# A nanobody against an ArsR/SmtB family transcription factor

The surface covered by the nanobody lies on a bacterial transcription factor of the ArsR/SmtB family. It combines helices rich in small and polar side chains with a neighboring pair of strands, whose connecting loop is set among arginines.

Target sequence: MDIISALSAFNALSQETRLGIFRLLVEHGMEGAAAGVLSDTLDIPHNTLSFHLSHLSQAGLVTSQRDGRRIIYKANLDAMQSLVGF

Starting nanobody: QVKLEESGGGLVQAGRSLRLSCAASEHTFSMYWVGWFRQAPGKERESVAVIDMAGSSTSYADSVKGRFTISRDNAKKTLYLQMNSLKPEDTAVYYCAALDDYREDWDSWGQGTQVTVSS

Folding the sequences together gives this model.
Amino acid sequence: MDIISALSAFNALSQETRLGIFRLLVEHGMEGAAAGVLSDTLDIPHNTLSFHLSHLSQAGLVTSQRDGRRIIYKANLDAMQSLVGF
Amino acid sequence: QVKLEESGGGLVQAGRSLRLSCAASEHTFSMYWVGWFRQAPGKERESVAVIDMAGSSTSYADSVKGRFTISRDNAKKTLYLQMNSLKPEDTAVYYCAALDDYREDWDSWGQGTQVTVSS
Repeated sequence: MDIISALSAFNALSQETRLGIFRLLVEHGMEGAAAGVLSDTLDIPHNTLSFHLSHLSQAGLVTSQRDGRRIIYKANLDAMQSLVGF
Repeated sequence: QVKLEESGGGLVQAGRSLRLSCAASEHTFSMYWVGWFRQAPGKERESVAVIDMAGSSTSYADSVKGRFTISRDNAKKTLYLQMNSLKPEDTAVYYCAALDDYREDWDSWGQGTQVTVSS
């Protein structure tokens, strides 16, 4: 992991809502979670969730897979391990 | 919801290439999974290619794999489809669309652009 990527990841996690989202996705593990599950569990509006998920995704901390019309979000544990070892 | 406008369609000989563009009007473009769909006369609309918010994950219909490439530029709010080695079977109206991950539906669509491939 280079310093630009590390700074992007630290910036992404340096916000209460984004940290909460990331931790919740870590708890969901390999199963991941749909946007509705995340917004309902965290009790935040959908548009707020989408804004922060986009930031986490751009920082490489969140990945997603499509299951039909459903998007399943997952924490990128490889990126997390790289950041911890940085 | 996001407003989408396709461009780049036209008449082209088989074996040639076209590049489609889809312009979004909203800075929220980067918050959506986006994709290209097509509908040939007398057929149902089908998914062609889909790309995630960051542009790191893509999927393609089997009929276009290796020939078509989806990409996005979030700074320019633009989605692209590079179509190489075009075949007459690729003749269709091509639509761009955005997926609402909360509603779990493709609920934002462009007007479509015609691609016609002559043999």

All structures and outcomes here come from a computer model and remain plausible predictions, untested by experiment. Residues are numbered sequentially along each chain, without an antibody numbering scheme.

The nanobody's binding loops divide the surface among them. CDR1 meets the helix carrying target Ser50, Phe51 and Ser54, CDR2 spans that helix and the strands, and CDR3 reaches from target His46 to Arg69 and Arg70. Every mutation is in the nanobody, and each candidate is compared with its parent, the best design up to that point.

## Serine 30 to valine, methionine 31 to alanine

In CDR1, Ser30 makes a backbone hydrogen bond with target Ser54, and Met31 lies against target Ser50 and Phe51. With both mutations, predicted affinity is much higher, and the candidate becomes the parent.

Val30 keeps the hydrogen bond and now meets Phe51, while Ala31 still touches Ser50. Nanobody His27 and Thr28 also reach Phe51, and nanobody Ala54 reaches target Gln58, although Trp33 loses its hydrogen bond to target Ser64 and its contact with Gln65. Together, the mutations probably let the loop settle around the aromatic ring.

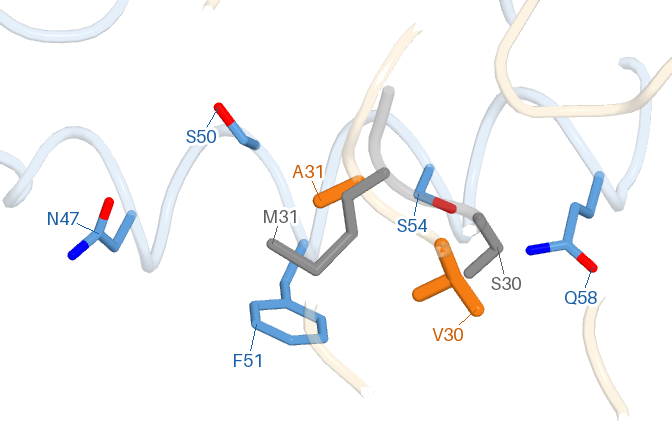
Serine 30 to valine and methionine 31 to alanine near target Ser50, Phe51 and Ser54, with old side chains gray, new ones orange and target residues blue. In every panel, a dashed line is a polar contact in that particular model; a bond that most other predictions lack is treated as absent in the text.

## Valine 50 to threonine, aspartate 52 to tyrosine, aspartate 100 to proline

Val50 rests on target Arg66, Asp52 grazes target Ser64, and Asp100 has no lasting contact. Predicted binding is far weaker, and the parent stays.

The model cannot place this candidate reliably. Tyrosine may crowd the strand, or proline may distort CDR3, but their effects cannot be separated.

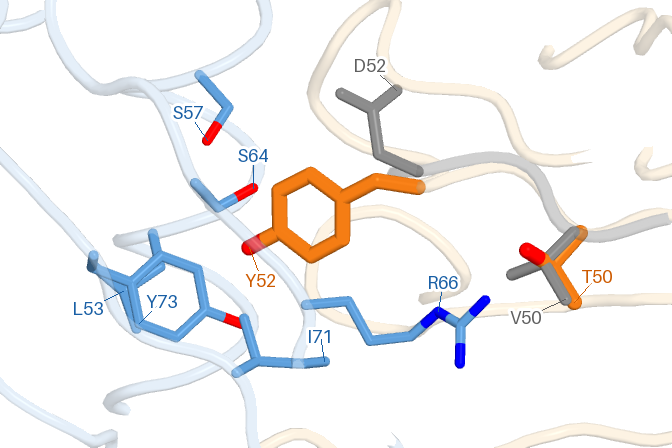
Aspartate 52 to tyrosine and valine 50 to threonine, overlaid on the parent's pose near target Ser64, Arg66 and Tyr73.

## Valine 34 to methionine, alanine 54 to serine, glutamate 104 to aspartate

Val34 makes no steady contact, Ala54 touches target Ser57 and Gln58, and Glu104 lies along target Arg70. The combination is computed to be strongly unfavorable and is dropped.

No dependable binding geometry emerges. Aspartate keeps the charge but may be too short for Arg70, and methionine could disturb the nanobody's core.

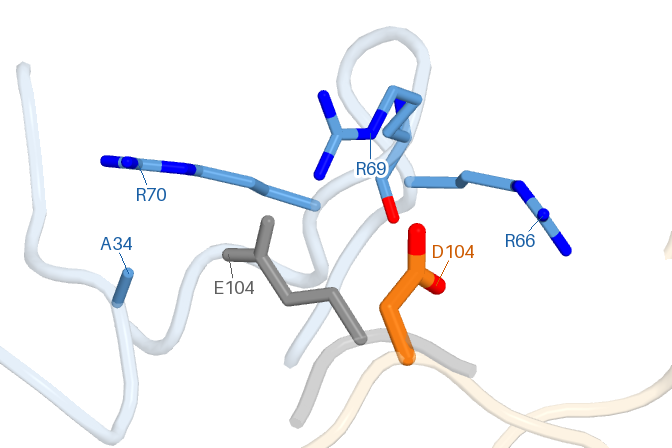
Glutamate 104 to aspartate near target Arg69 and Arg70.

## Serine 59 to arginine, leucine 99 to glycine

Ser59 hydrogen-bonds to target Arg66, and Leu99 nestles against target Arg69 and Ile71. Predicted affinity falls sharply, so the parent is kept.

The placement is uncertain. Glycine removes a hydrophobic side chain and may loosen CDR3, so the loss cannot be pinned on the arginine.

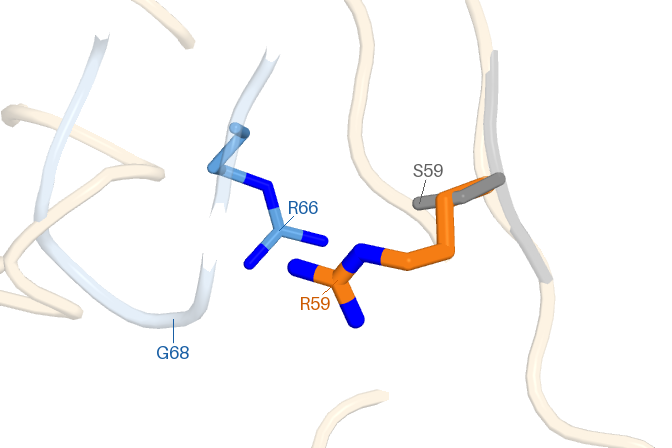
Serine 59 to arginine, overlaid on the parent's pose near target Arg66 and Gly68.

## Leucine 99 to isoleucine, aspartate 100 to threonine

Leu99 sits against target Arg69 and Ile71, while its neighbor Asp100 has no regular partner. This pair gives much weaker predicted binding and is set aside.

The model finds no convincing complex. Both new side chains branch close to the backbone, which could reshape CDR3 even though position 99 stays hydrophobic.

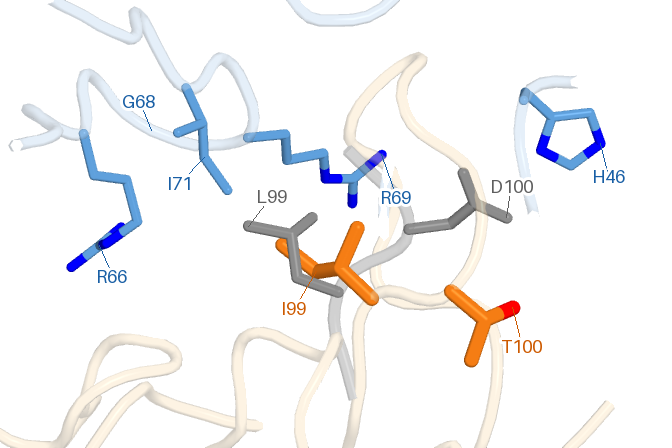
Leucine 99 to isoleucine and aspartate 100 to threonine, overlaid on the parent's pose near target Arg66, Arg69 and Ile71.

## Serine 57 to asparagine, arginine 103 to tyrosine

Neither Ser57 in CDR2 nor Arg103 in CDR3 touches the target consistently. Predicted binding is stronger, and both mutations pass into the new parent.

Asn57 hydrogen-bonds to the backbone of target Ser64, and Tyr103 leans on target His46. Nanobody Trp33 regains target Gln65, while His27 leaves target Phe51. Either new side chain could explain the gain, and removing a positive charge near an arginine-rich surface may also help.

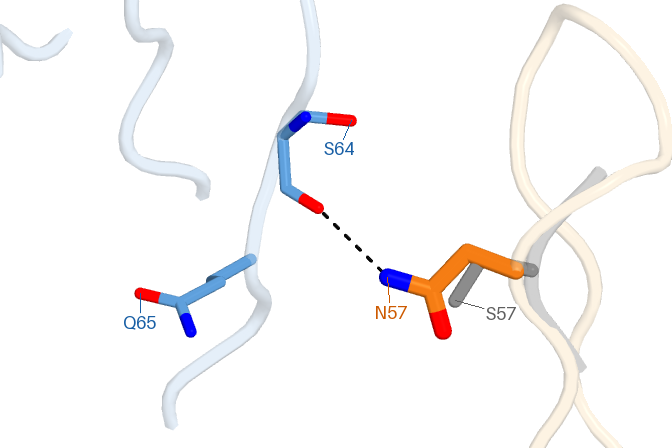
Serine 57 to asparagine beside target Ser64 and Gln65.

## Aspartate 52 to glutamate, glutamate 104 to histidine

Asp52 only brushes target Ser64, whereas Glu104 contacts target Arg69 and Arg70 and forms a salt bridge with the latter. The candidate has far lower predicted affinity and is discarded.

Its position on the target is unresolved. Histidine cannot supply the negative charge for the salt bridge, a likely cost, though the longer acid at 52 may contribute.

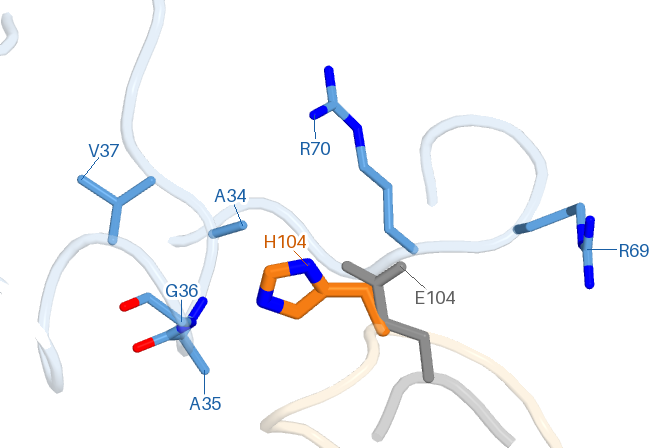
Glutamate 104 to histidine near target Arg69 and Arg70.

## Asparagine 57 to arginine, tryptophan 106 to leucine

Asn57 bonds to the backbone of target Ser64, and Trp106 lies against target Arg69. Replacing them is computed to be highly unfavorable, and the parent stands.

No trustworthy arrangement appears. The added positive charge may be unwelcome near target Arg66, or the large ring at 106 may be needed to support CDR3.

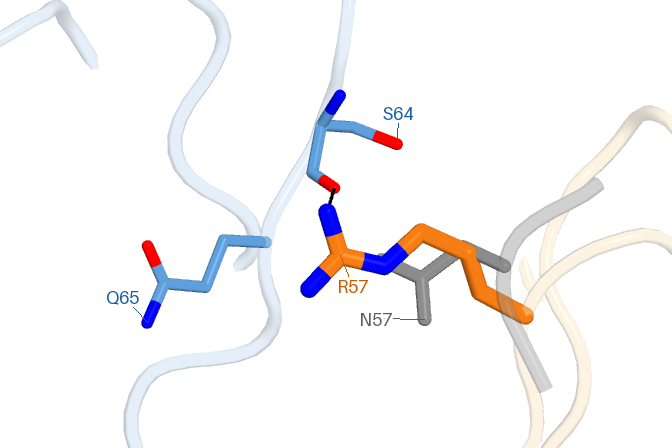
Asparagine 57 to arginine beside target Ser64 and Gln65.

## Threonine 58 to proline, aspartate 105 to glutamate

Thr58 has no steady contact, and Asp105 forms a salt bridge with target Arg69. Predicted affinity is about the same, so the parent is retained.

Pro58 also stays clear of the target, and Glu105 merely skims Arg69. Nanobody Trp33 gains a hydrogen bond to target Tyr73 and loses Gln65. The salt bridge thus seems dispensable, unless the new bond offsets its loss.

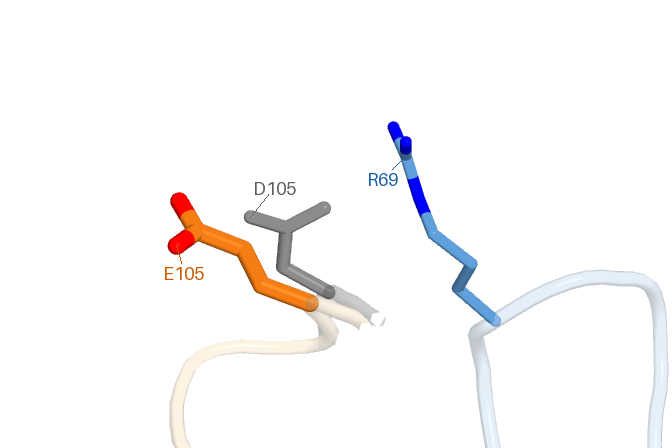
Aspartate 105 to glutamate beside target Arg69.

## Tyrosine 102 to phenylalanine, glutamate 104 to alanine

Tyr102 covers target Gly36, Ser39 and His46, while Glu104 pairs with target Arg70 and touches Arg69. Predicted binding weakens greatly, and neither mutation is kept.

The model gives no reliable complex. Phenylalanine preserves the ring, making the missing acid the likelier cause, although the tyrosine hydroxyl may matter too.

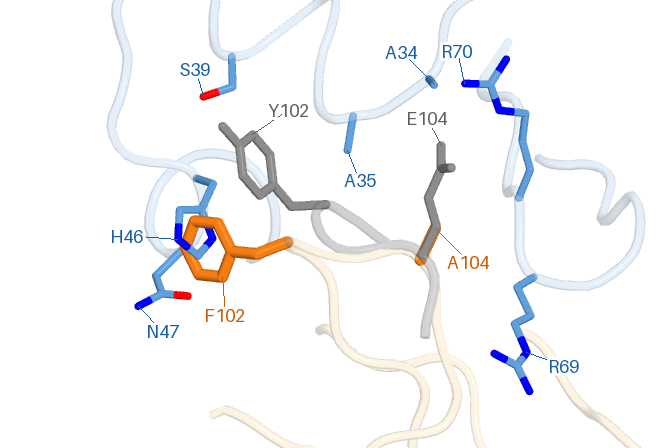
Tyrosine 102 to phenylalanine and glutamate 104 to alanine, overlaid on the parent's pose near target Ser39, His46 and Arg70.

## Leucine 99 to methionine, tyrosine 103 to phenylalanine

Leu99 now contacts target Arg66, Arg69 and Ile71, and Tyr103 rests on target His46. Predicted affinity is much lower, leaving the parent in place.

Phe103 still meets His46, and Met99 keeps Arg69 and Ile71 but loses Arg66. Nanobody Val50 and Ser59 also lose that arginine, and Trp106 parts from Arg69. These losses cluster around position 99, suggesting that leucine's particular shape helps organize this patch.

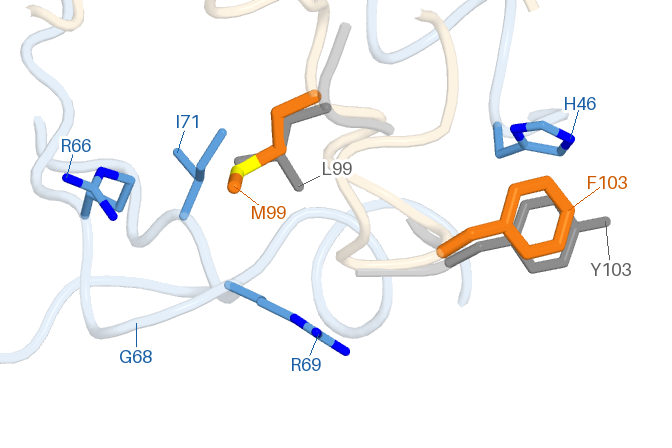
Leucine 99 to methionine and tyrosine 103 to phenylalanine near target His46, Arg66, Arg69 and Ile71.

## Threonine 28 to serine, aspartate 101 to histidine, tyrosine 102 to asparagine

Thr28 touches target Phe51, and Tyr102 covers target Gly36, Ser39 and His46. Asp101 fits against target Ala35, Ile71 and Tyr73, hydrogen-bonding to Ser50 and Tyr73. The set is computed to be very unfavorable and is not carried forward.

No clear geometry results. Histidine probably fits poorly where a compact carboxylate accepts bonds from hydroxyls, and asparagine offers less surface than tyrosine.

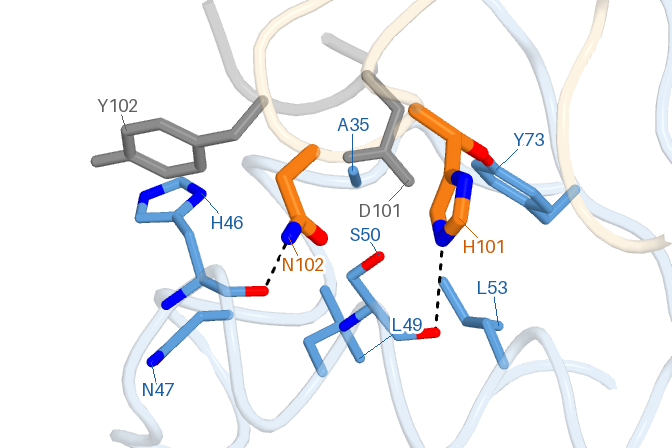
Aspartate 101 to histidine and tyrosine 102 to asparagine near target Ala35, His46, Ser50 and Tyr73.

## Valine 30 to asparagine, aspartate 101 to methionine, aspartate 105 to serine

Val30 meets target Phe51 and Ser54, Asp101 bonds to target Ser50 and Tyr73, and Asp105 pairs with target Arg69. The result is far weaker predicted binding, and the parent remains.

The model cannot settle on a complex. Methionine is a poor partner for those hydroxyls, and asparagine may suit Phe51 less than valine does. Either could account for the loss without involving the serine.

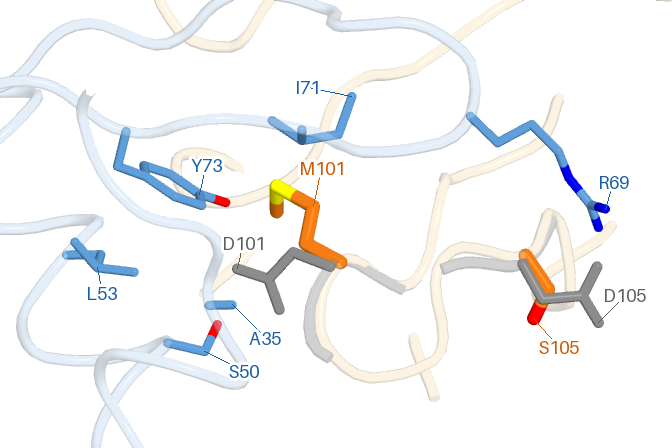
Aspartate 101 to methionine and aspartate 105 to serine near target Ser50, Arg69 and Tyr73.

## Alanine 54 to isoleucine, tyrosine 102 to leucine, glutamate 104 to lysine

Ala54 sits against target Ser57 and Gln58, Tyr102 against target Gly36, Ser39 and His46, and Glu104 against target Arg69 and Arg70. Predicted affinity drops steeply, and the candidate is dropped.

Its placement is unreliable. Lysine probably turns attraction to Arg70 into repulsion, while the other mutations alter the fit against the helices.

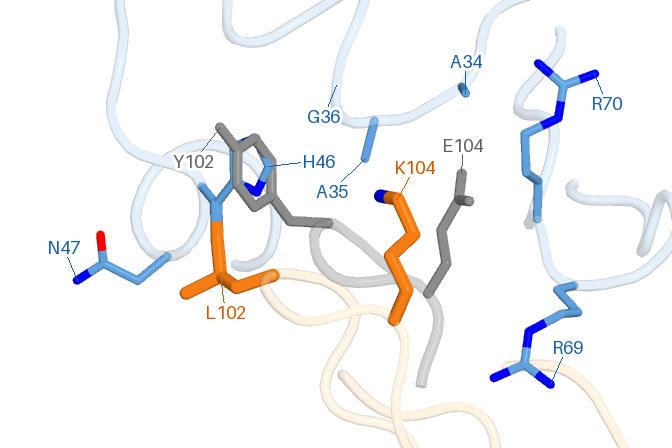
Tyrosine 102 to leucine and glutamate 104 to lysine near target Gly36, His46 and Arg70.

## Valine 50 to glutamate, leucine 99 to isoleucine, glutamate 104 to tyrosine

Val50 and Leu99 share target Arg66, Leu99 also touches target Arg69 and Ile71, and Glu104 holds target Arg70. Together the mutations are computed to be strongly unfavorable, so the parent continues.

No credible binding mode is found. A new acid near Arg66 apparently cannot make up for changing both the leucine and the salt bridge.

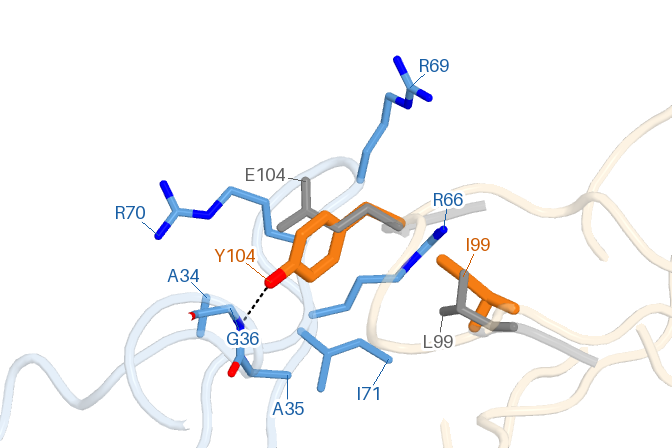
Glutamate 104 to tyrosine and leucine 99 to isoleucine near target Arg66, Arg70 and Ile71.

## Serine 59 to threonine, glutamate 104 to aspartate

Ser59 hydrogen-bonds to target Arg66, and Glu104 forms its salt bridge with target Arg70. Predicted binding is much weaker, and both mutations are left behind.

The complex is again poorly defined, although the hydroxyl and the charge both survive. This suggests that glutamate's reach matters, though threonine's effect is not isolated.

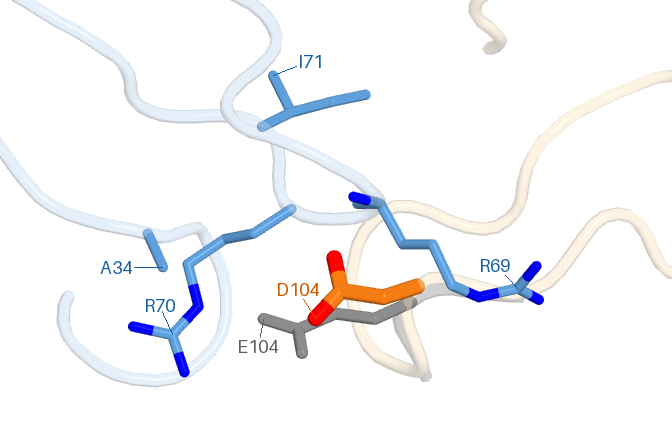
Glutamate 104 to aspartate near target Arg69, Arg70 and Ile71.

## Asparagine 57 to tryptophan, serine 59 to arginine, aspartate 105 to serine

Asn57 bonds to the backbone of target Ser64, Ser59 bonds to target Arg66, and Asp105 pairs with target Arg69. Predicted affinity is higher, and all three mutations are kept.

Trp57 spreads across target Ser64, Gln65 and Arg66, while Arg59 only grazes Arg66 and Gly68, and Ser105 hardly reaches Arg69. Nanobody Trp33 and Asp52 gain hydrogen bonds to target Tyr73 and Ser64, respectively, and Met53 reaches target Ser50. Nanobody Val50 loses Arg66, and Leu99 and Glu104 no longer pack against Arg69.

The broad tryptophan ring plausibly outweighs the lost polar bonds, but no candidate tests it alone. Arg59 and Ser105 are tolerated here, which points toward their companion mutations as the cause of the earlier losses.

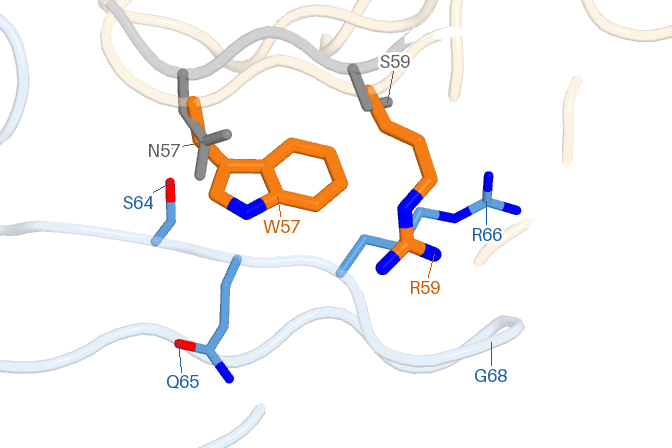
Asparagine 57 to tryptophan and serine 59 to arginine beside target Ser64, Gln65, Arg66 and Gly68.

## The resulting nanobody

This last candidate is the best overall, with a confidently modelled interface and far stronger predicted binding than the start. It carries the new residues Val30, Ala31, Trp57, Arg59, Tyr103 and Ser105.

Final sequence: QVKLEESGGGLVQAGRSLRLSCAASEHTFVAYWVGWFRQAPGKERESVAVIDMAGSWTRYADSVKGRFTISRDNAKKTLYLQMNSLKPEDTAVYYCAALDDYYESWDSWGQGTQVTVSS

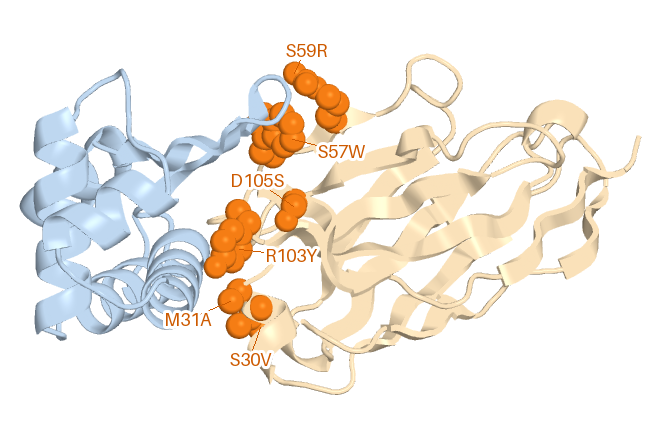
The whole final complex, with the target pale blue, the nanobody pale orange and side chains that differ from the start as orange spheres.

## What this target wants from a binder

Around target Phe51, the predictions favor compact nonpolar side chains at nanobody positions 30 and 31. They favor broad aromatic rings along the target's Ser64 to Arg66 strand, supplied by Trp33 and Trp57, and beside target His46, supplied by Tyr102 and Tyr103. Nanobody Met53 covers the helix next to target Tyr73.

In CDR3, the predictions favor keeping Leu99 against target Ile71, Asp101 bonded to target Ser50 and Tyr73, and Glu104 paired with target Arg70 and bonded to the neighboring backbone. Every candidate that changes Leu99, Asp101, Tyr102 or Glu104 has much lower predicted affinity, although each also carries other mutations. Replacements there, even conservative ones, are best avoided.

The hydrogen bond from position 59 and the salt bridge from position 105 appear expendable. On this arginine-rich surface, the predictions favor well-placed acids of the right length, together with close packing on the helices and strands.